# Mutations in a minibinder against an Aspergillus Ecp2 effector domain protein

The target was the Ecp2 effector protein domain-containing protein from Aspergillus.

Target sequence (possibly one domain of the protein): MKAATVISALAIATGATAAGVQCGQQYAPVSNIKNCINFLKDKGTADCEVGGGNGGFCKDGSAVILGHGVRKTNCQNIAAAAEAILGQCTNADGKSAGGRSTIGGNENIYITVERA

Starting binder sequence: SEIYDKSKEFVRRLYEKYRKLERATKKAILRAKFREFIKANGFDLSDKEVEDMFEHLFAKAEIIAKNPDGNKQVDQ

Here is the predicted structure of the unmutated complex.
Amino acid sequence: MKAATVISALAIATGATAAGVQCGQQYAPVSNIKNCINFLKDKGTADCEVGGGNGGFCKDGSAVILGHGVRKTNCQNIAAAAEAILGQCTNADGKSAGGRSTIGGNENIYITVERA
Amino acid sequence: SEIYDKSKEFVRRLYEKYRKLERATKKAILRAKFREFIKANGFDLSDKEVEDMFEHLFAKAEIIAKNPDGNKQVDQ
Repeated sequence: MKAATVISALAIATGATAAGVQCGQQYAPVSNIKNCINFLKDKGTADCEVGGGNGGFCKDGSAVILGHGVRKTNCQNIAAAAEAILGQCTNADGKSAGGRSTIGGNENIYITVERA
Repeated sequence: SEIYDKSKEFVRRLYEKYRKLERATKKAILRAKFREFIKANGFDLSDKEVEDMFEHLFAKAEIIAKNPDGNKQVDQ
């Protein structure tokens, strides 16, 4: 049994996955997700760090980006993972998306993009 | 899912109730109350699933509480 099904915080990923992306059920507005991605990209080579256990890297409107197994990583890694989720997990009208993506190929280290 | 939705609401309400406590203290209290909540509701989750769900929902409640309506990106 894959660890991903356990780790979803039971916001179960339901889509087919490719290369560490799994689509979720808690879709958030694409515009809010893109604002978070731009915010993370604007940090350049800086590290993004959350206090304590898992934590939040960004919230904009009705979207949040949360980390699992990652407390500190380059903000660009988080932005890239969120872009991968947008690339694979945006609904047909292009207005909402959600899911999870691994960082660095380790299935226990990932971010989620989901509705707040 | 019903389990997730109920658990999310529970953790979010308790985070607000204990918002002013130091983070580690607040997290320990909420973890214990969350485990009682899961047991009281008869949700069929392993200990690992409960801990993973709690860690996720605590992090979510935290970023939401730090960024209320008016919506700001968080510098952690």

All structures were computed rather than measured, so every effect on binding is a prediction.

## I63P and V74T

In the starting binder, I63 on helix 3 lay against target G56, C58, K59 and V64, while loop residue V74 grazed target F39, F57 and C58. Predicted binding was greatly reduced by I63P with V74T, and the starting sequence remained the working design. The mutant could not be placed reliably on the target. Proline probably distorted the helix, although its effect was not separated from that of V74T.

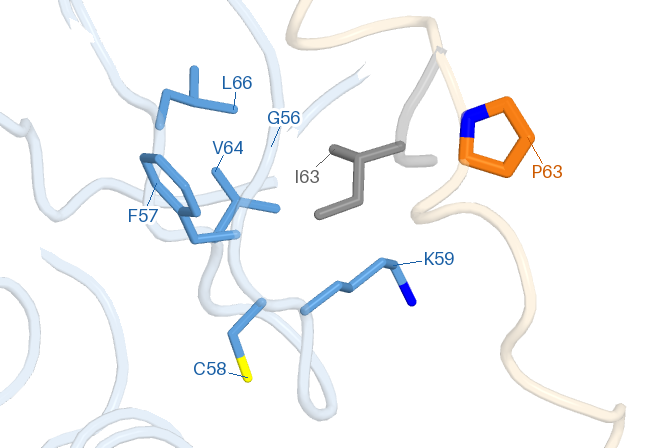
I63P overlaid on the earlier pose near target G56, C58, K59 and V64, with the old side chain in gray, the new one in orange and target residues in blue. In every panel, a dashed line is a polar contact in that particular model; some don't hold up in repeat predictions, and the text doesn't count them.

## K48A and Q73K

This mutant altered binder K48, a helix 3 residue with no stable target contact, and loop residue Q73, which rested on target F39. Predicted binding was essentially unchanged, and neither mutation was kept. A48 found no partner, and K73 only brushed target F39 and F57 through K59. New packing of binder M53, H56 and K72 against target A9, L66 and F39, respectively, may have offset the looser contact.

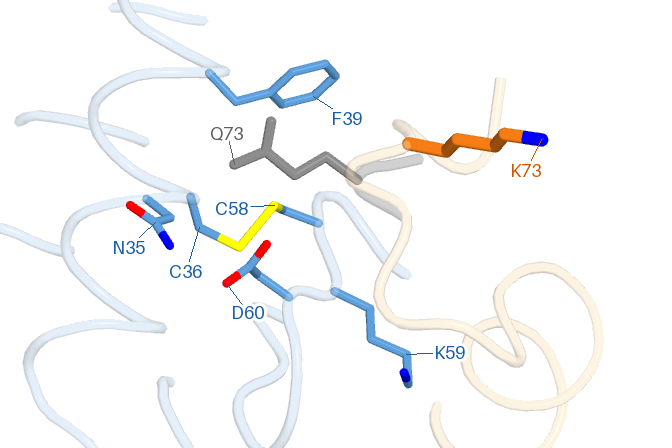
Q73K beside target F39, C58, K59 and D60.

## L14A and N71S

Binder L14 on helix 1 had no persistent contact with the target, and loop residue N71 lightly touched target K59. Shortening them to alanine and serine left predicted binding about the same, so the working design stood. A14 stayed out of the interface, while S71 skimmed target K59 and D60. Target A116 gained a backbone hydrogen bond from binder K8 but lost its packing with binder K60, possibly an even trade.

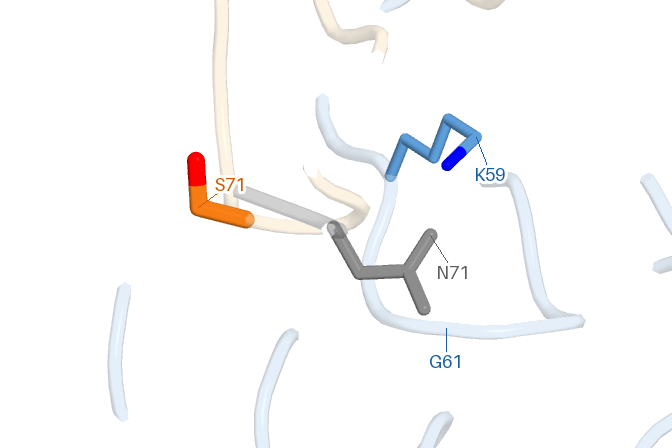
N71S near target K59 and G61.

## Q73K and D75N

Q73K, at the loop position that leaned on target F39, was next paired with D75N, at one without a regular partner. The pair made little difference to predicted binding and was not retained. K73 made only glancing contact with target F39 and C58, as did N75 with target E49. Neither formed a salt bridge, which may explain why a more positive tail brought no benefit.

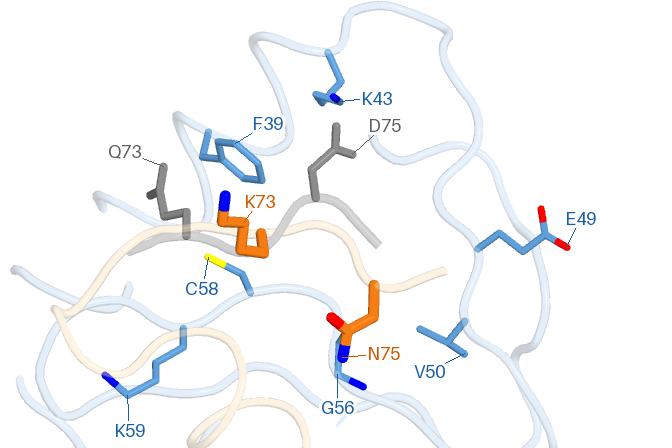
Q73K and D75N with target F39, E49, C58 and nearby residues.

## D52W, N71Y and Q73F

Aromatic side chains replaced binder D52 on helix 3 and the loop residues N71 and Q73. The first two had grazed target I7 and K59, respectively, and the third had packed against target F39. Predicted binding fell sharply, and the mutant was discarded. No dependable bound arrangement emerged. The added bulk may have been hard to accommodate, but no single ring could be blamed.

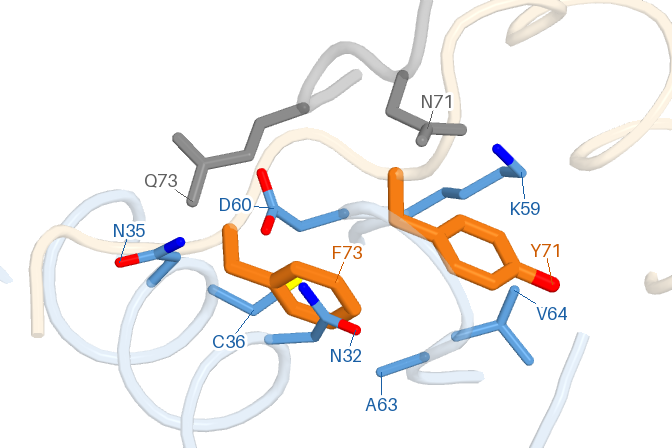
Q73F and N71Y superimposed on the earlier pose, near target N35, C36, K59 and D60.

## R23Q and I63K

Binder R23 on helix 2 sat at the fringe of target G51, G52 and N54, whereas I63 nestled against target G56, C58, K59 and V64. With R23Q and I63K, predicted binding was greatly reduced, and the working design stayed as it was. The mutant's position on the target was uncertain. Lysine plausibly brought an unfavorable charge into a packing site beside target K59, though R23Q may have contributed.

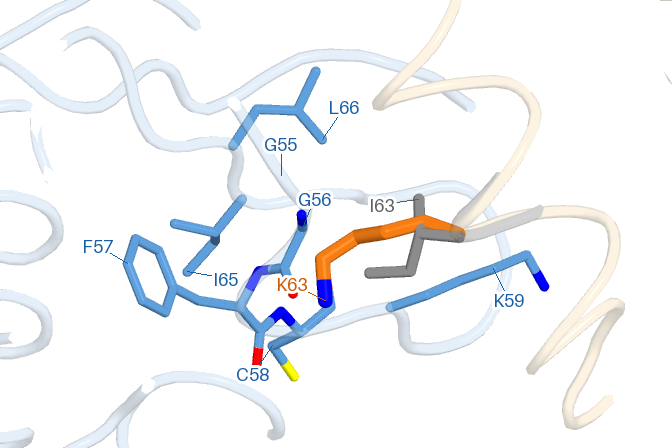
I63K laid onto the earlier pose among target G56, C58, K59 and L66.

## M53L and I63F

Both mutations fell on helix 3, where M53 brushed target L10 and I63 covered target G56, C58, K59 and V64. Predicted binding improved, and this mutant became the working design. F63 preserved the isoleucine's contacts and also reached target L66, while L53 touched target L10 and I12 only lightly. Binder K8 gained a hydrogen bond to the target A116 backbone, although binder A59 and N67 no longer packed against target G55 and K59, respectively. The larger nonpolar ring probably covered the target's strands more fully, but its share of the gain was not isolated.

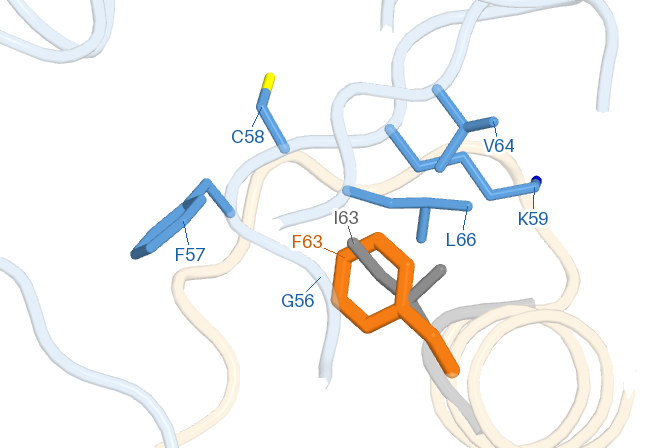
I63F against target G56, C58, K59, V64 and L66.

## D52W and H56T

On helix 3 of the new working design, D52 skimmed target A11, and H56 lay against target L10 while hydrogen bonding to target E114. D52W with H56T reduced predicted binding and was not carried forward. Both new residues packed against target H68. W52 also hydrogen bonded to target Y110, as did binder K8 to target Q26. These additions apparently failed to compensate for the bond to E114, which the shorter threonine did not make.

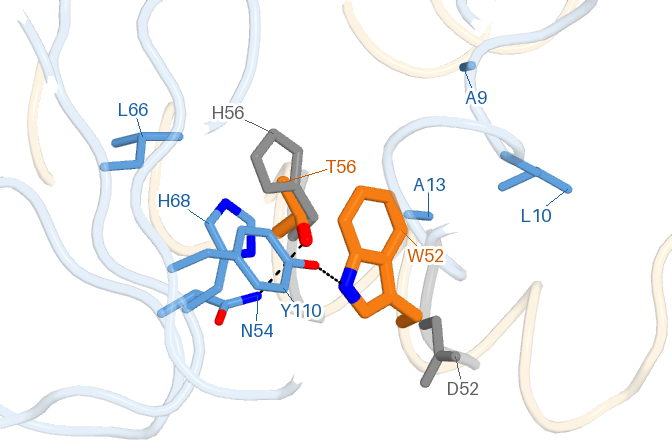
H56T and D52W near target L10, L66, H68 and Y110.

## I64P and N71D

Proline replaced I64, a helix 3 residue resting on target K59 and A116, and aspartate replaced N71, which just reached target K59. A large reduction in predicted binding followed, and both mutations were dropped. No trustworthy complex was obtained. Because proline lacks the amide hydrogen needed for helical hydrogen bonding, damage to the end of helix 3 seemed the likelier cause.

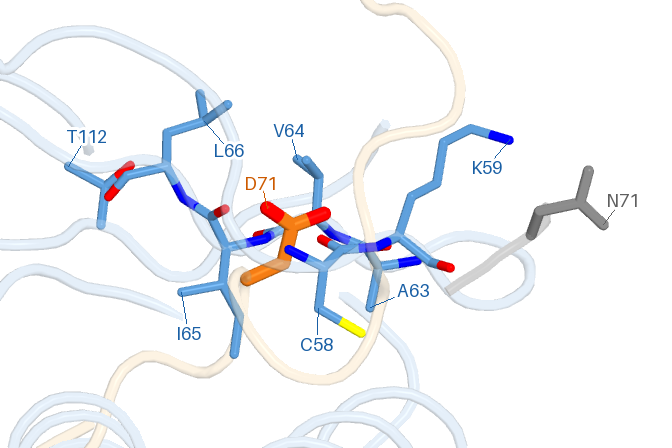
N71D overlaid on the earlier pose, with target C58, K59, V64 and L66.

## K60I and Q76M

Binder K60 on helix 3 packed against target L66, E114 and A116, formed a salt bridge with E114 and hydrogen bonded to the target R115 backbone. The binder's last residue, Q76, grazed target V50 and G51. Predicted binding was much reduced by K60I with Q76M, and the pair was rejected. I60 still touched L66 and E114 but made neither polar interaction, and M76 settled on target C48. The binder shifted, with its K8 moving from the backbone of target A116 to that of R115, and its S1 and E49 reaching target L10 and V6. Losing the lysine's charge probably removed an anchor.

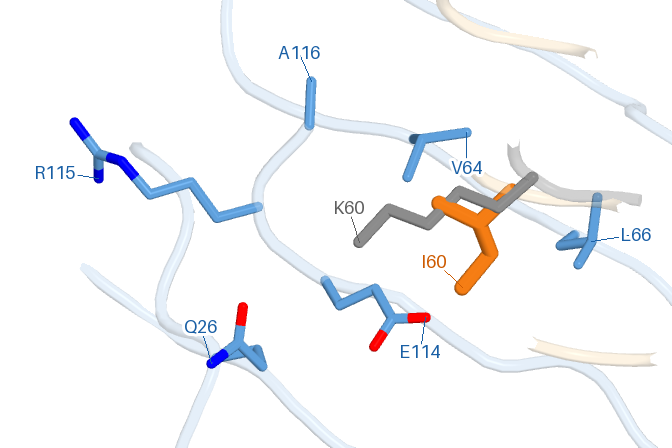
K60I facing target L66, E114, R115 and A116.

## S1H and Y4I

At the binder's N terminus, the S1 backbone hydrogen bonded to target Q25. Nearby on helix 1, Y4 lay against target A9 and Q26 and hydrogen bonded to target E114. The S1H and Y4I mutant had reduced predicted binding and was set aside. H1 made no lasting contact, while I4 packed against target A9, L10 and Q26. Nonpolar contact alone seemed unable to replace the lost hydrogen bonds.

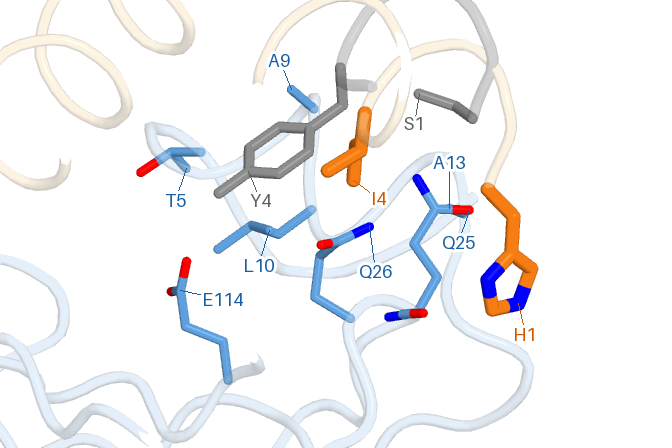
Y4I and S1H with target A9, L10, Q25, Q26 and E114.

## S1H and H56Y

Here S1H, at the residue bonded to target Q25, accompanied H56Y, at the helix 3 residue engaging target L10 and E114. Predicted binding dropped steeply, so the working design was retained. Modeling gave no reliable placement. Tyrosine may have been too long to reproduce the histidine's bond to E114, but S1H was never examined alone.

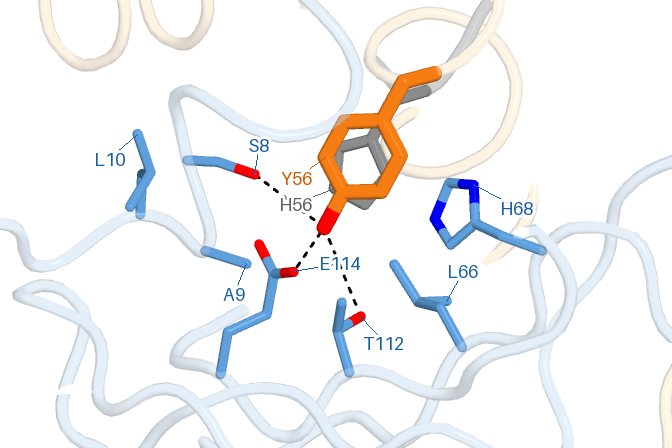
H56Y among target L10, L66, H68, T112 and E114.

## Y4R and L53I

Arginine took the place of binder Y4, which contacted target A9, Q26 and E114, and isoleucine that of L53, which brushed target L10 and I12. The result was reduced predicted binding, and neither mutation was adopted. Neither new side chain held a stable contact. Despite its charge, R4 did not pair with target E114, suggesting that the rigid tyrosine ring positioned a hydrogen bond donor better.

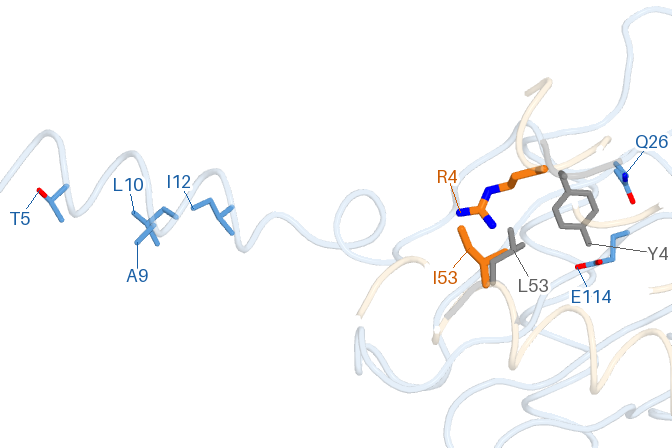
Y4R and L53I near target A9, L10, I12, Q26 and E114.

## L53S and K60Q

These helix 3 mutations replaced L53, in light contact with target L10 and I12, and K60, the salt bridge partner of target E114. Predicted binding was greatly reduced, and the mutant was not kept. Its contacts could not be assigned with confidence. Glutamine, like isoleucine earlier, removed the positive charge at position 60, a plausible common cause, although serine at 53 might also have destabilized the helix.

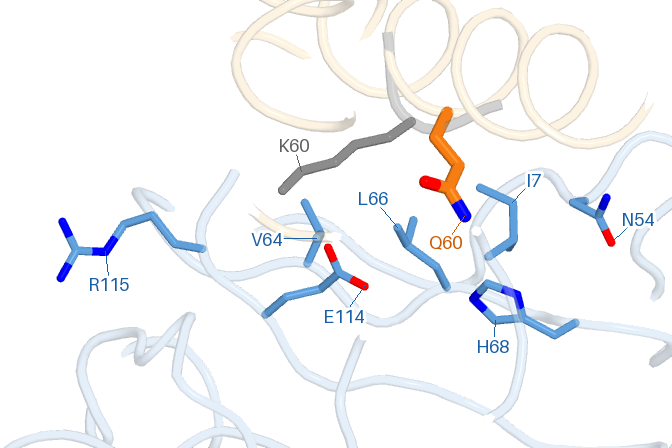
K60Q beside target V64, L66, E114 and R115.

## K72L, Q73S and V74I

In the working design's tail, K72 packed against target N35, F39, C58 and D60, with a salt bridge to D60 and a backbone hydrogen bond to target K59. Binder Q73 grazed target F39, G56 and F57, and V74 rested on target F39 and C48. Together, K72L, Q73S and V74I improved predicted binding and entered the working design.

L72 lay against target N35, C36, F39 and D60, having given up both polar interactions, and I74 met target F39, K43 and F57. S73 made only light contacts. Binder G70 gained a backbone hydrogen bond with target G61, and binder L53 packed against target L10. Nonpolar side chains probably suited the surface around the target's phenylalanines, though no mutation could be credited individually.

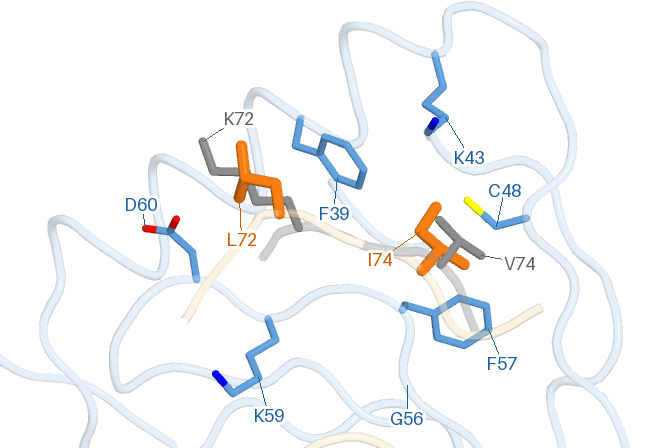
K72L and V74I with target F39, K43, F57 and D60.

## A32R and E55Q

Binder A32 on helix 2 had no consistent target contact, and E55 on helix 3 only skimmed target N54. Predicted binding was improved with A32R and E55Q, and both were carried forward. R32 remained out of contact and Q55 still skimmed N54, while binder H56 gained packing against target L66. The mutated residues' own contacts did not explain the improvement.

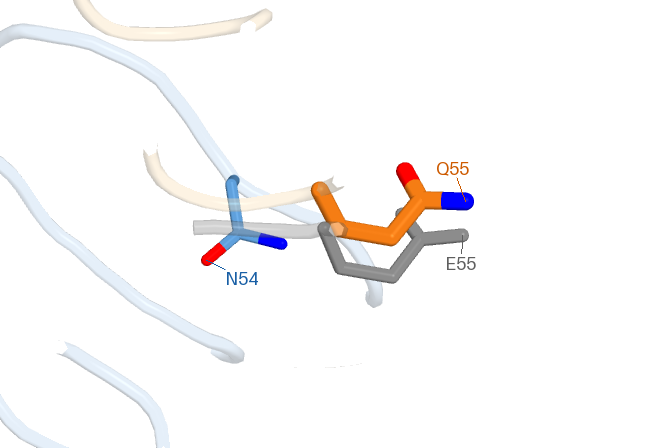
E55Q next to target N54.

## K48R and L53V

On helix 3, K48 lacked a steady partner, and L53 now rested on target A9. Changing them to arginine and valine reduced predicted binding, leaving the working design in place. R48 just reached target K2, and V53 packed against target L10 instead of A9. Valine, like the isoleucine and serine tried at 53, favors helices less than leucine does, which may have mattered, although each came with another mutation.

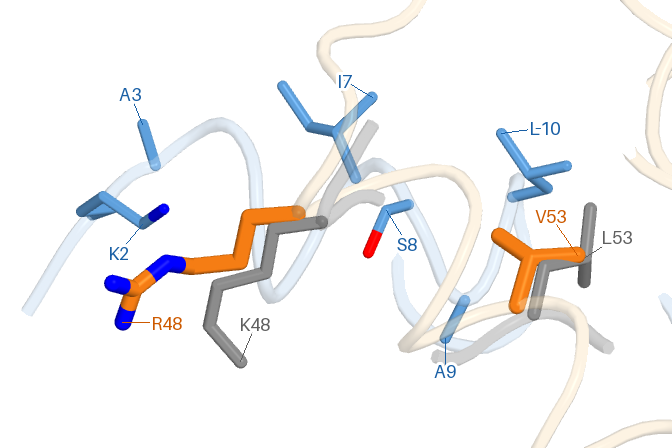
L53V and K48R near target K2, A9 and L10.

## D52L, H56F and N71W

Binder H56 now lay against target L66 and T112 and still hydrogen bonded to target E114. Binder D52 had no stable contact, and N71 brushed target K59. Combining D52L, H56F and N71W greatly reduced predicted binding, and the mutant was discarded. No convincing bound structure was found. Phenylalanine could not have supplied the histidine's hydrogen bond, in keeping with the losses in the threonine and tyrosine mutants, but the other mutations may have contributed.

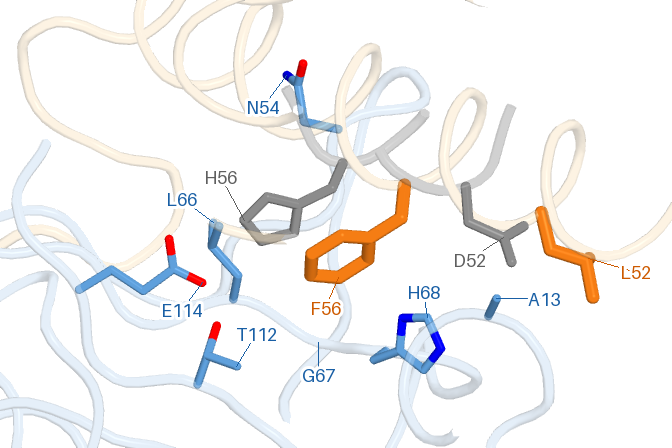
H56F and D52L with target L66, H68, T112 and E114.

## The combined design: A32R, M53L, E55Q, I63F, K72L, Q73S and V74I

The best design carried these mutations, with a confidently modeled interface and predicted binding greatly improved over the start.

Final binder sequence: SEIYDKSKEFVRRLYEKYRKLERATKKAILRRKFREFIKANGFDLSDKEVEDLFQHLFAKAEFIAKNPDGNLSIDQ

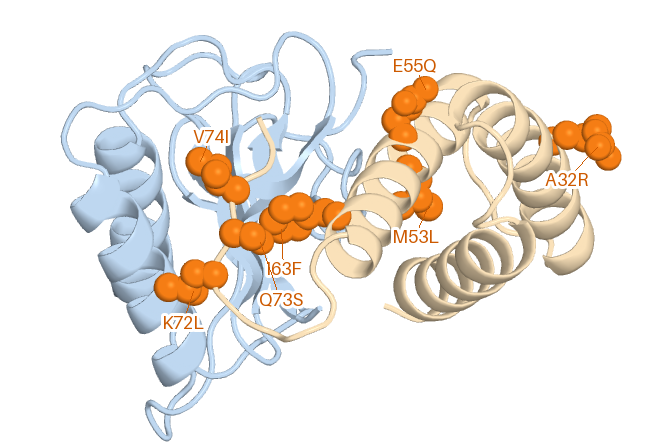
The final complex, with the target in pale blue, the binder in pale orange and side chains that differ from the start as orange spheres.

The predictions favored a binder that surrounded target E114 with polar partners: tyrosine at 4 and histidine at 56 for hydrogen bonds, and lysine at 60 for a salt bridge. Every mutant that replaced one of these fared worse, though always alongside other mutations. Binder D5 and K8 added hydrogen bonds to target Q26 and the A116 backbone, respectively.

Beside this cluster, the models preferred nonpolar packing, with phenylalanine at 63 over target G56, C58 and K59, isoleucine at 64 against target K59 and A116, and leucine at 53 near target A9. In the tail they favored leucine at 72 and isoleucine at 74 around target F39 and F57, while the backbones of binder S73 and D75 paired with those of target C58 and G56.

The predictions argued against proline in helix 3, lysine at 63, an uncharged residue at 60, and trading the hydrogen bonds to target E114 for packing alone.